# Mutating a minibinder against a ParB domain protein

The target is a ParB N-terminal domain-containing protein from Roseateles.

Target sequence: MTETVHRIFAPPAEAAGDLEQANTDAVRSQVRYLVAVRPIEFFRQSEIIDPAHVQELANRISALGLWTSALPVEAGSGYVMDGNHRLAAARLLGLRRLPCIPLQYGDKRIDVRCWASGRGYSYSELMGFVESEELLPYKTTRHAFMPNLPETEISVGLLR

Starting binder: MKFIELEIKFDEQLVPKGEVDKIFKKILNEVLKKNKDVEEIIFYSFEYEDDDGNLYRIKNYVYLKAKKQ

Folding the sequences together gives this model.
């Protein structure tokens, strides 16, 4: 599943042996979540947000002075899987770049459920959301990641 | 474009999970501090485990794409 991500976010030639090693059944190595720092224009809000929560979150981030999460995104599009309020808060704070986890739906580490019913979504449904120009209603998809996504401790000034 | 290889080896001892996270956070911050004008930073991280599942090596490849100015 990470092969599509690596096609879009190509690893350097020096990593080829390590990548090949990680893709074999005999290998005791693992590829960690890929982490990228990208311009904020790369990120695409996916769901309607609550502006009051955005303002409150922006205030907390500013007071802490630290950016503490990498946003999971669909690698081809920048579609934000989780963290739409954090993206909006980052824009309100004037940040120019953000850490993200580029992923592809179908990755076994991602579980996506409907908030209302608890049902899973098919790959076709998820990519339909990604390809749509309309924002989803608030609380449409619920994403869970195993293992947990990495946390960050980045001074917000480094992201401006 | 610029490429940096960062490697951390452990002497075949258990590496606590908090130690791994701390190392990642430190590297990310150092790269950001030294490269304020880069458009894109990408971390490719590989973990290596012994037969007992203990982490003994992490290799990081850091890829930098500068903004055109």

All the structures and binding effects we discuss are computed, and however plausible, none has been measured.

## The binder's helix and its neighbours

We begin with two binder mutations, Asn29Asp and Glu47Lys. Asn29 hydrogen-bonds to the backbone of target Glu153, while Glu47 pairs backbones with target Gln30 and forms a salt bridge with target Arg32. The predicted effect is strongly negative, and no reliable pose emerges. Both mutations plausibly bring like charges together, so the starting design remains our baseline.

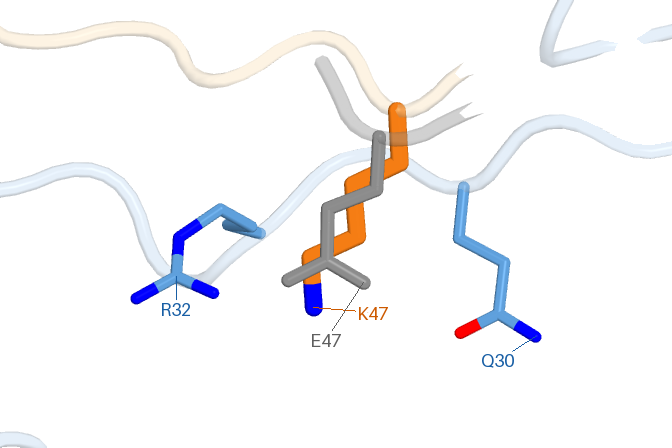
Glu47Lys overlaid on the baseline pose near target Gln30 and Arg32, with the old side chain gray, the new one orange and target residues blue. Each close-up shows one of several predicted models, with close polar atoms joined by dashes; the description keeps to bonds found in a majority of the models.

Now take Glu7Leu with Asn35Tyr. Glu7 has no lasting target contact, and Asn35 makes a backbone hydrogen bond to target Arg97. This variant ranks higher and becomes the baseline. Leu7 rests against target Pro12 and Glu14, and Tyr35 keeps the backbone bond. Replacing an acid near Glu14 with a nonpolar group may help, though we cannot separate the mutations.

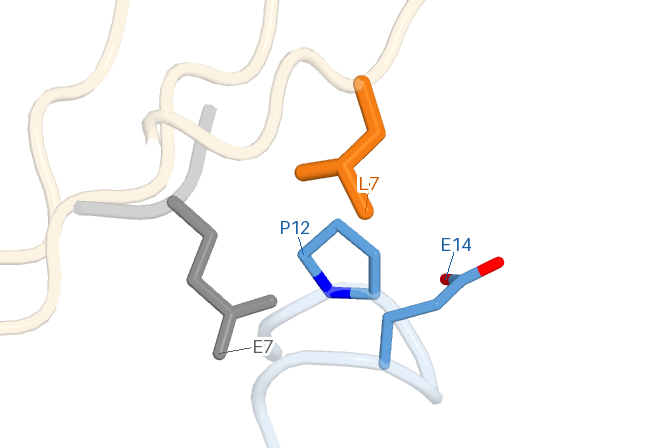
Glu7Leu beside target Pro12 and Glu14, with the old binder overlaid on the new pose.

Next come Lys25His and Leu32Met. Lys25 forms a salt bridge with target Glu153, and Leu32 nestles among target Val37, Ile154 and Leu158. Predicted binding is much weaker. His25 still touches Glu153 but loses the bridge, and Met32 no longer reaches Ile154. Either loss could loosen the helix.

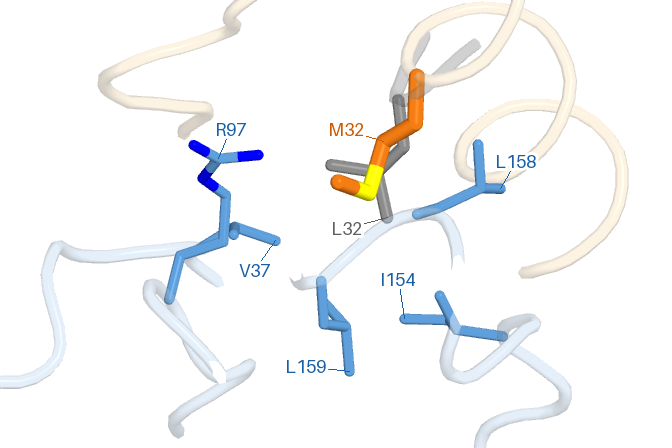
Leu32Met among target Val37, Ile154 and Leu158.

Leu32Asp alters the same hydrophobic contact, together with Lys59Glu, whose lysine pairs with target Asp18. The variant ranks far lower, with no dependable placement. Burying a carboxylate is probably costly, as is facing one acid with another.

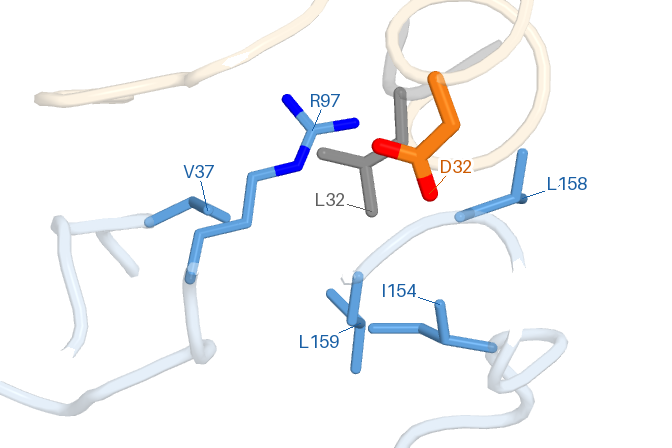
Leu32Asp overlaid on the baseline pose near target Val37, Ile154 and Leu158.

What about Leu32Tyr with Tyr35Trp? Besides Leu32's packing, both old residues have backbone hydrogen bonds to target Arg97. The predicted effect is heavily negative, leaving the pose uncertain. The larger rings may crowd this corner.

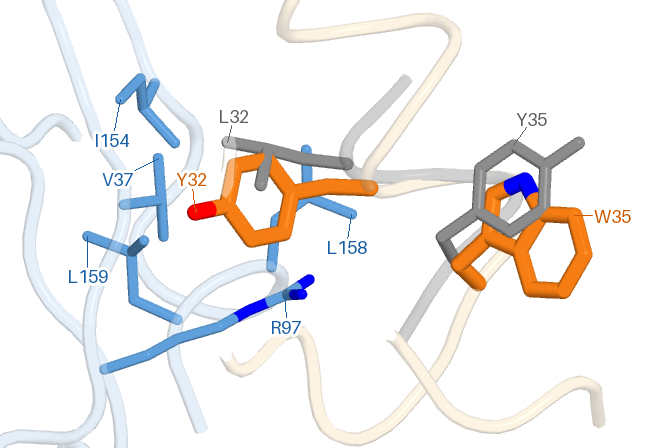
Leu32Tyr and Tyr35Trp overlaid on the baseline pose near target Val37, Arg97 and Leu158.

## The paired strand and the adjoining sheet

The binder's third strand runs alongside a target strand, and here we try Ile41Gln and Tyr48Ser. Ile41 pairs backbones with target Val37 and leans on it; Tyr48 hydrogen-bonds to target Asp18 and touches target Gln21 and Ser29. This variant ranks much lower and has no trustworthy pose. A polar amide likely suits the valine poorly, and serine offers little reach.

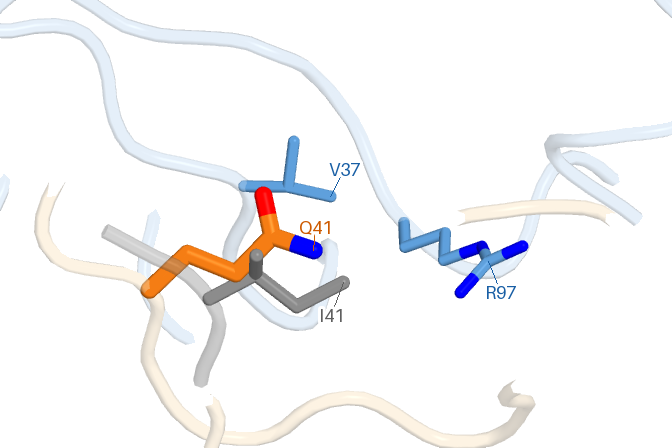
Ile41Gln overlaid on the baseline pose near target Val37 and Arg97.

Along that strand, consider Glu40Arg and Ser45Gly. Glu40 forms a salt bridge with target Arg38, while Ser45 only grazes target Arg32. Predicted binding is far weaker, and the binder cannot be placed with confidence. Arginine may repel Arg38, and glycine may leave the strand too flexible.

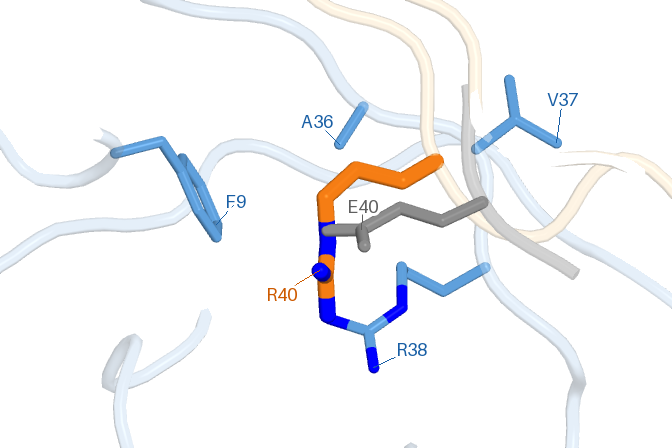
Glu40Arg overlaid on the baseline pose near target Arg38.

We turn to Tyr44Lys and Tyr61Glu. Tyr44 covers target Pro11, Pro12 and Leu34; Tyr61 lies against target Glu14, Ala15 and Asp18, hydrogen-bonding to Asp18 and the Glu14 backbone. The predicted effect is negative. The pose moves, Lys44 makes only glancing contact, and Glu61 sits near the like-charged Glu14. New contacts from binder Glu5 apparently cannot replace two aromatic rings.

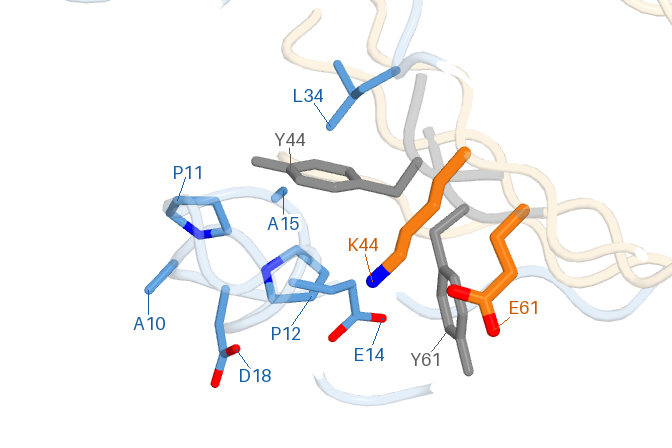
Tyr44Lys and Tyr61Glu near target Pro11, Pro12, Glu14 and Asp18.

Another variant combines Tyr61Lys, at that same acidic patch, with Lys36Trp, where the old backbone bonds to target Arg97. It ranks far below the baseline. Trp36 keeps its bond and touches target Arg96 and Arg97, and Lys61 forms a salt bridge with Asp18. Yet the binder shifts, and its Leu32 loses target Leu158. Complementary charge may be a poor substitute for tyrosine's broad contact.

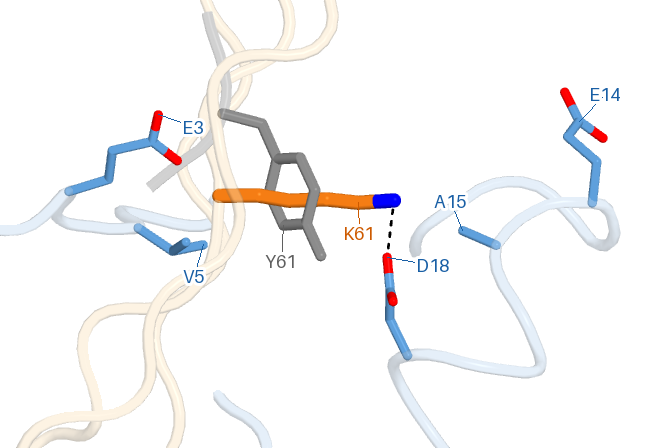
Tyr61Lys near target Glu14, Ala15 and Asp18.

Then we have Asp21Trp and Phe43Trp. Asp21 makes a salt bridge with target Arg32, and Phe43 both pairs backbones with target Val35 and rests on it. Here predicted binding is much weaker. Trp43 preserves both contacts, but Trp21 finds no stable partner. The missing bridge could be responsible, as could the added bulk.

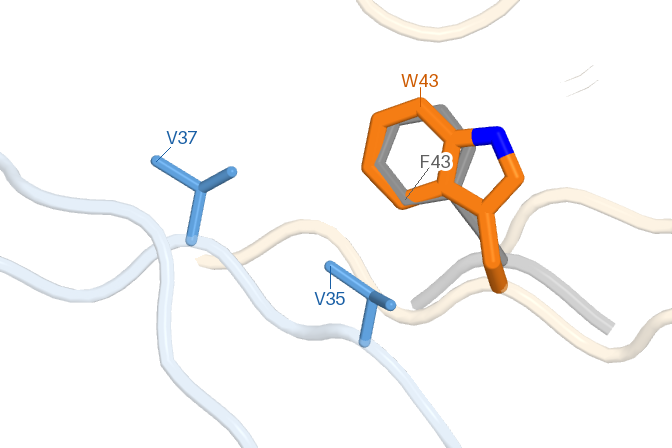
Phe43Trp beside target Val35 and Val37.

Lys17Ile changes a residue with no regular target contact, while its companion, Tyr61His, replaces the ring lying against target Glu14, Ala15 and Asp18. The predicted effect is sharply negative. Ile17 stays unengaged, His61 merely brushes Ala15, and as the pose shifts, binder Tyr48 loses a hydrogen bond to Asp18. Histidine may be too short for tyrosine's role.

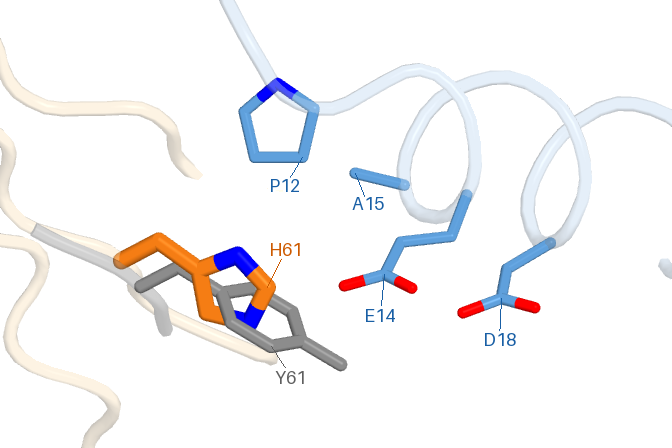
Tyr61His near target Glu14, Ala15 and Asp18.

## Where helix and strand meet the target

Consider Leu32Lys with Ser45Pro. Leu32 sits in the target's hydrophobic patch around Ile154, and Ser45 skims target Arg32. The variant ranks far lower and yields no convincing pose. Lysine would bring charge into a nonpolar site, and proline lacks the backbone NH used in strand pairing.

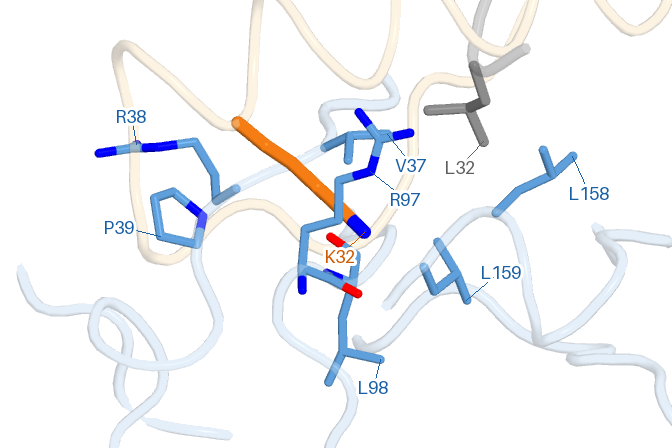
Leu32Lys overlaid on the baseline pose near target Val37, Arg97 and Leu158.

Now Phe43Leu and Tyr48Arg replace the rings touching target Val35 and Asp18, respectively. Predicted binding is essentially unchanged, and we keep the baseline. Leu43 retains only the backbone pairing, Arg48 approaches the like-charged target Arg28, and binder Phe24 gains target Thr152. These contacts do little to explain the tolerance.

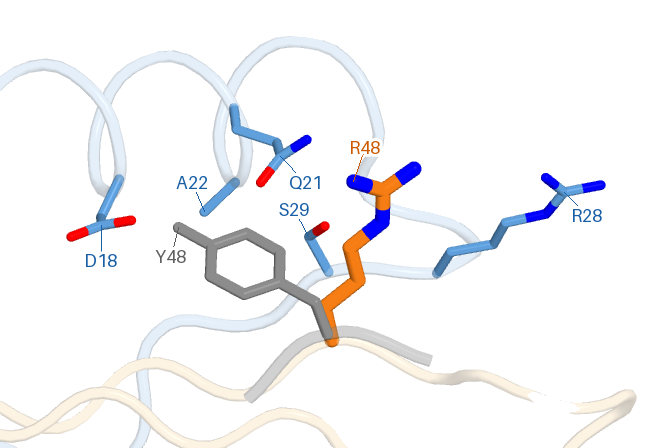
Tyr48Arg near target Asp18, Gln21 and Arg28.

With Lys36Ile and Glu40Gly, the old contacts are a backbone bond to target Arg97 and a salt bridge to target Arg38. The predicted effect is neutral, so neither mutation is carried forward. Ile36 keeps the bond, while Gly40 hardly touches target Val37. The Arg38 bridge therefore looks dispensable.

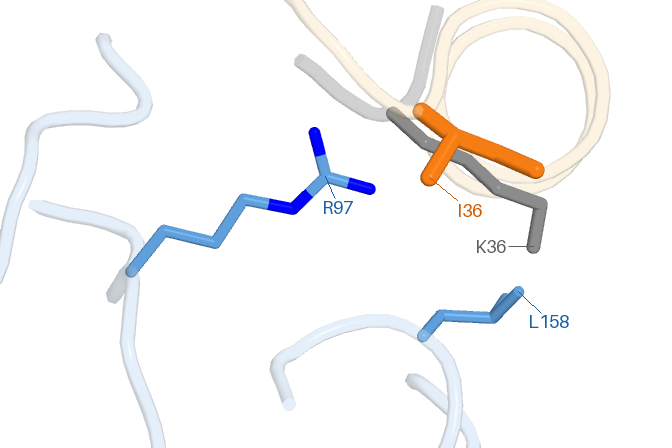
Lys36Ile near target Arg97 and Leu158.

Next are Leu7Arg and Ile41Val. Leu7 lies on target Pro12 and Glu14, and Ile41 on target Val37. This pair ranks much lower. Val41 keeps both packing and backbone pairing, whereas Arg7 scarcely meets either partner. That suggests nonpolar contact at position 7 matters, although the smaller valine could also contribute.

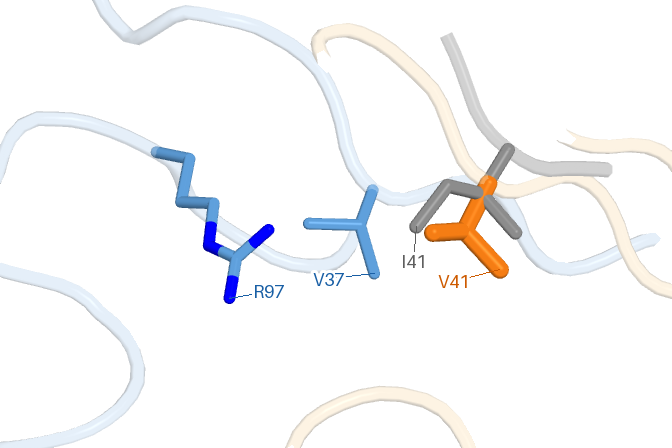
Ile41Val beside target Val37 and Arg97.

Ile41Leu revisits the contact with target Val37, alongside Ser45Gln, where serine lightly touches target Arg32. The variant ranks about level, and the baseline stands. Leu41 keeps its contacts, and Gln45 hydrogen-bonds to Arg32. Elsewhere the binder gains target Arg7 but loses some hydrophobic packing, so the changes may cancel.

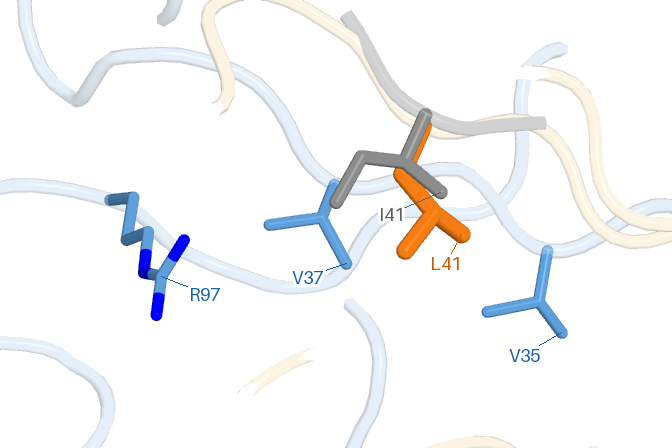
Ile41Leu beside target Val35 and Val37.

Take Phe24Tyr and Glu49Asp. Phe24 rests on target Val35, and Glu49 pairs backbones with target Arg28. Predicted binding comes out far weaker. Tyr24 adds contact with target Pro150, but Asp49 loses the pairing. Aspartate is a poor strand former and may fray this end; the new hydroxyl might also be awkward to bury.

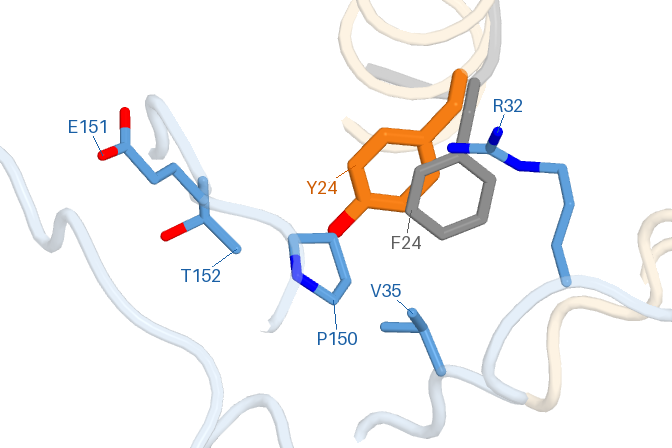
Phe24Tyr near target Val35 and Pro150.

Now combine Glu40Thr with Ser45Gln, replacing the salt bridge to target Arg38 and the faint touch on target Arg32. The predicted effect is positive, and both mutations enter the baseline. Thr40 lies against Arg38 without a bridge, and Gln45 has no persistent contact. The contacts do not explain the gain, but threonine's preference for strands may steady the binder's edge.

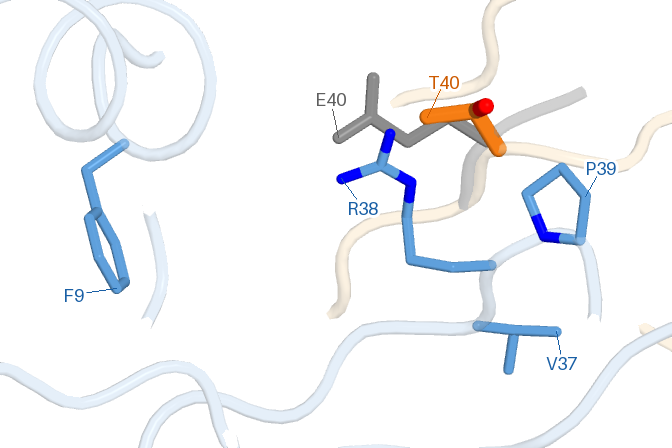
Glu40Thr near target Val37, Arg38 and Pro39.

## The whole interface

The best design carries Glu7Leu, Asn35Tyr, Glu40Thr and Ser45Gln. It ranks far higher than the start, and its interface is predicted with confidence.

Final binder: MKFIELLIKFDEQLVPKGEVDKIFKKILNEVLKKYKDVETIIFYQFEYEDDDGNLYRIKNYVYLKAKKQ

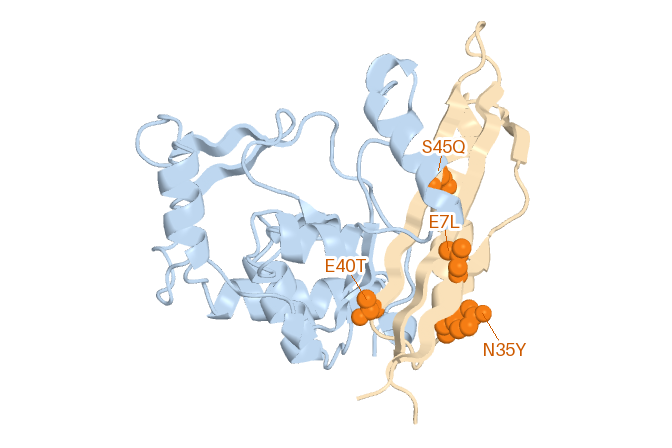
The final complex, with the target pale blue, the binder pale orange and the side chains that differ from the start as orange spheres.

So what does this target want? Mutations came in pairs, so single-position lessons are inferences. The predictions favor an intact binder strand, with positions 41 and 43 pairing backbones with target Val37 and Val35. They accept isoleucine or leucine at 41 and phenylalanine or leucine at 43, and they favor threonine at 40 together with glutamine at 45.

On the binder's helix, they favor leucine at 32 against target Val37, Ile154 and Leu158; every variant replacing it ranks far lower. They also support keeping Phe24 against target Val35, and Lys25 and Asn29 facing target Glu153.

Around target Pro11 to Asp18, they favor nonpolar Leu7, aromatic Tyr44, positive Lys59 and especially Tyr61, whose replacements all accompany a shifted pose and a lower rank.

The predictions argue against charge or extra bulk in the hydrophobic patch, proline or glycine midway along the paired strand, and reversing the charges that face target Asp18, Arg32 and Arg38.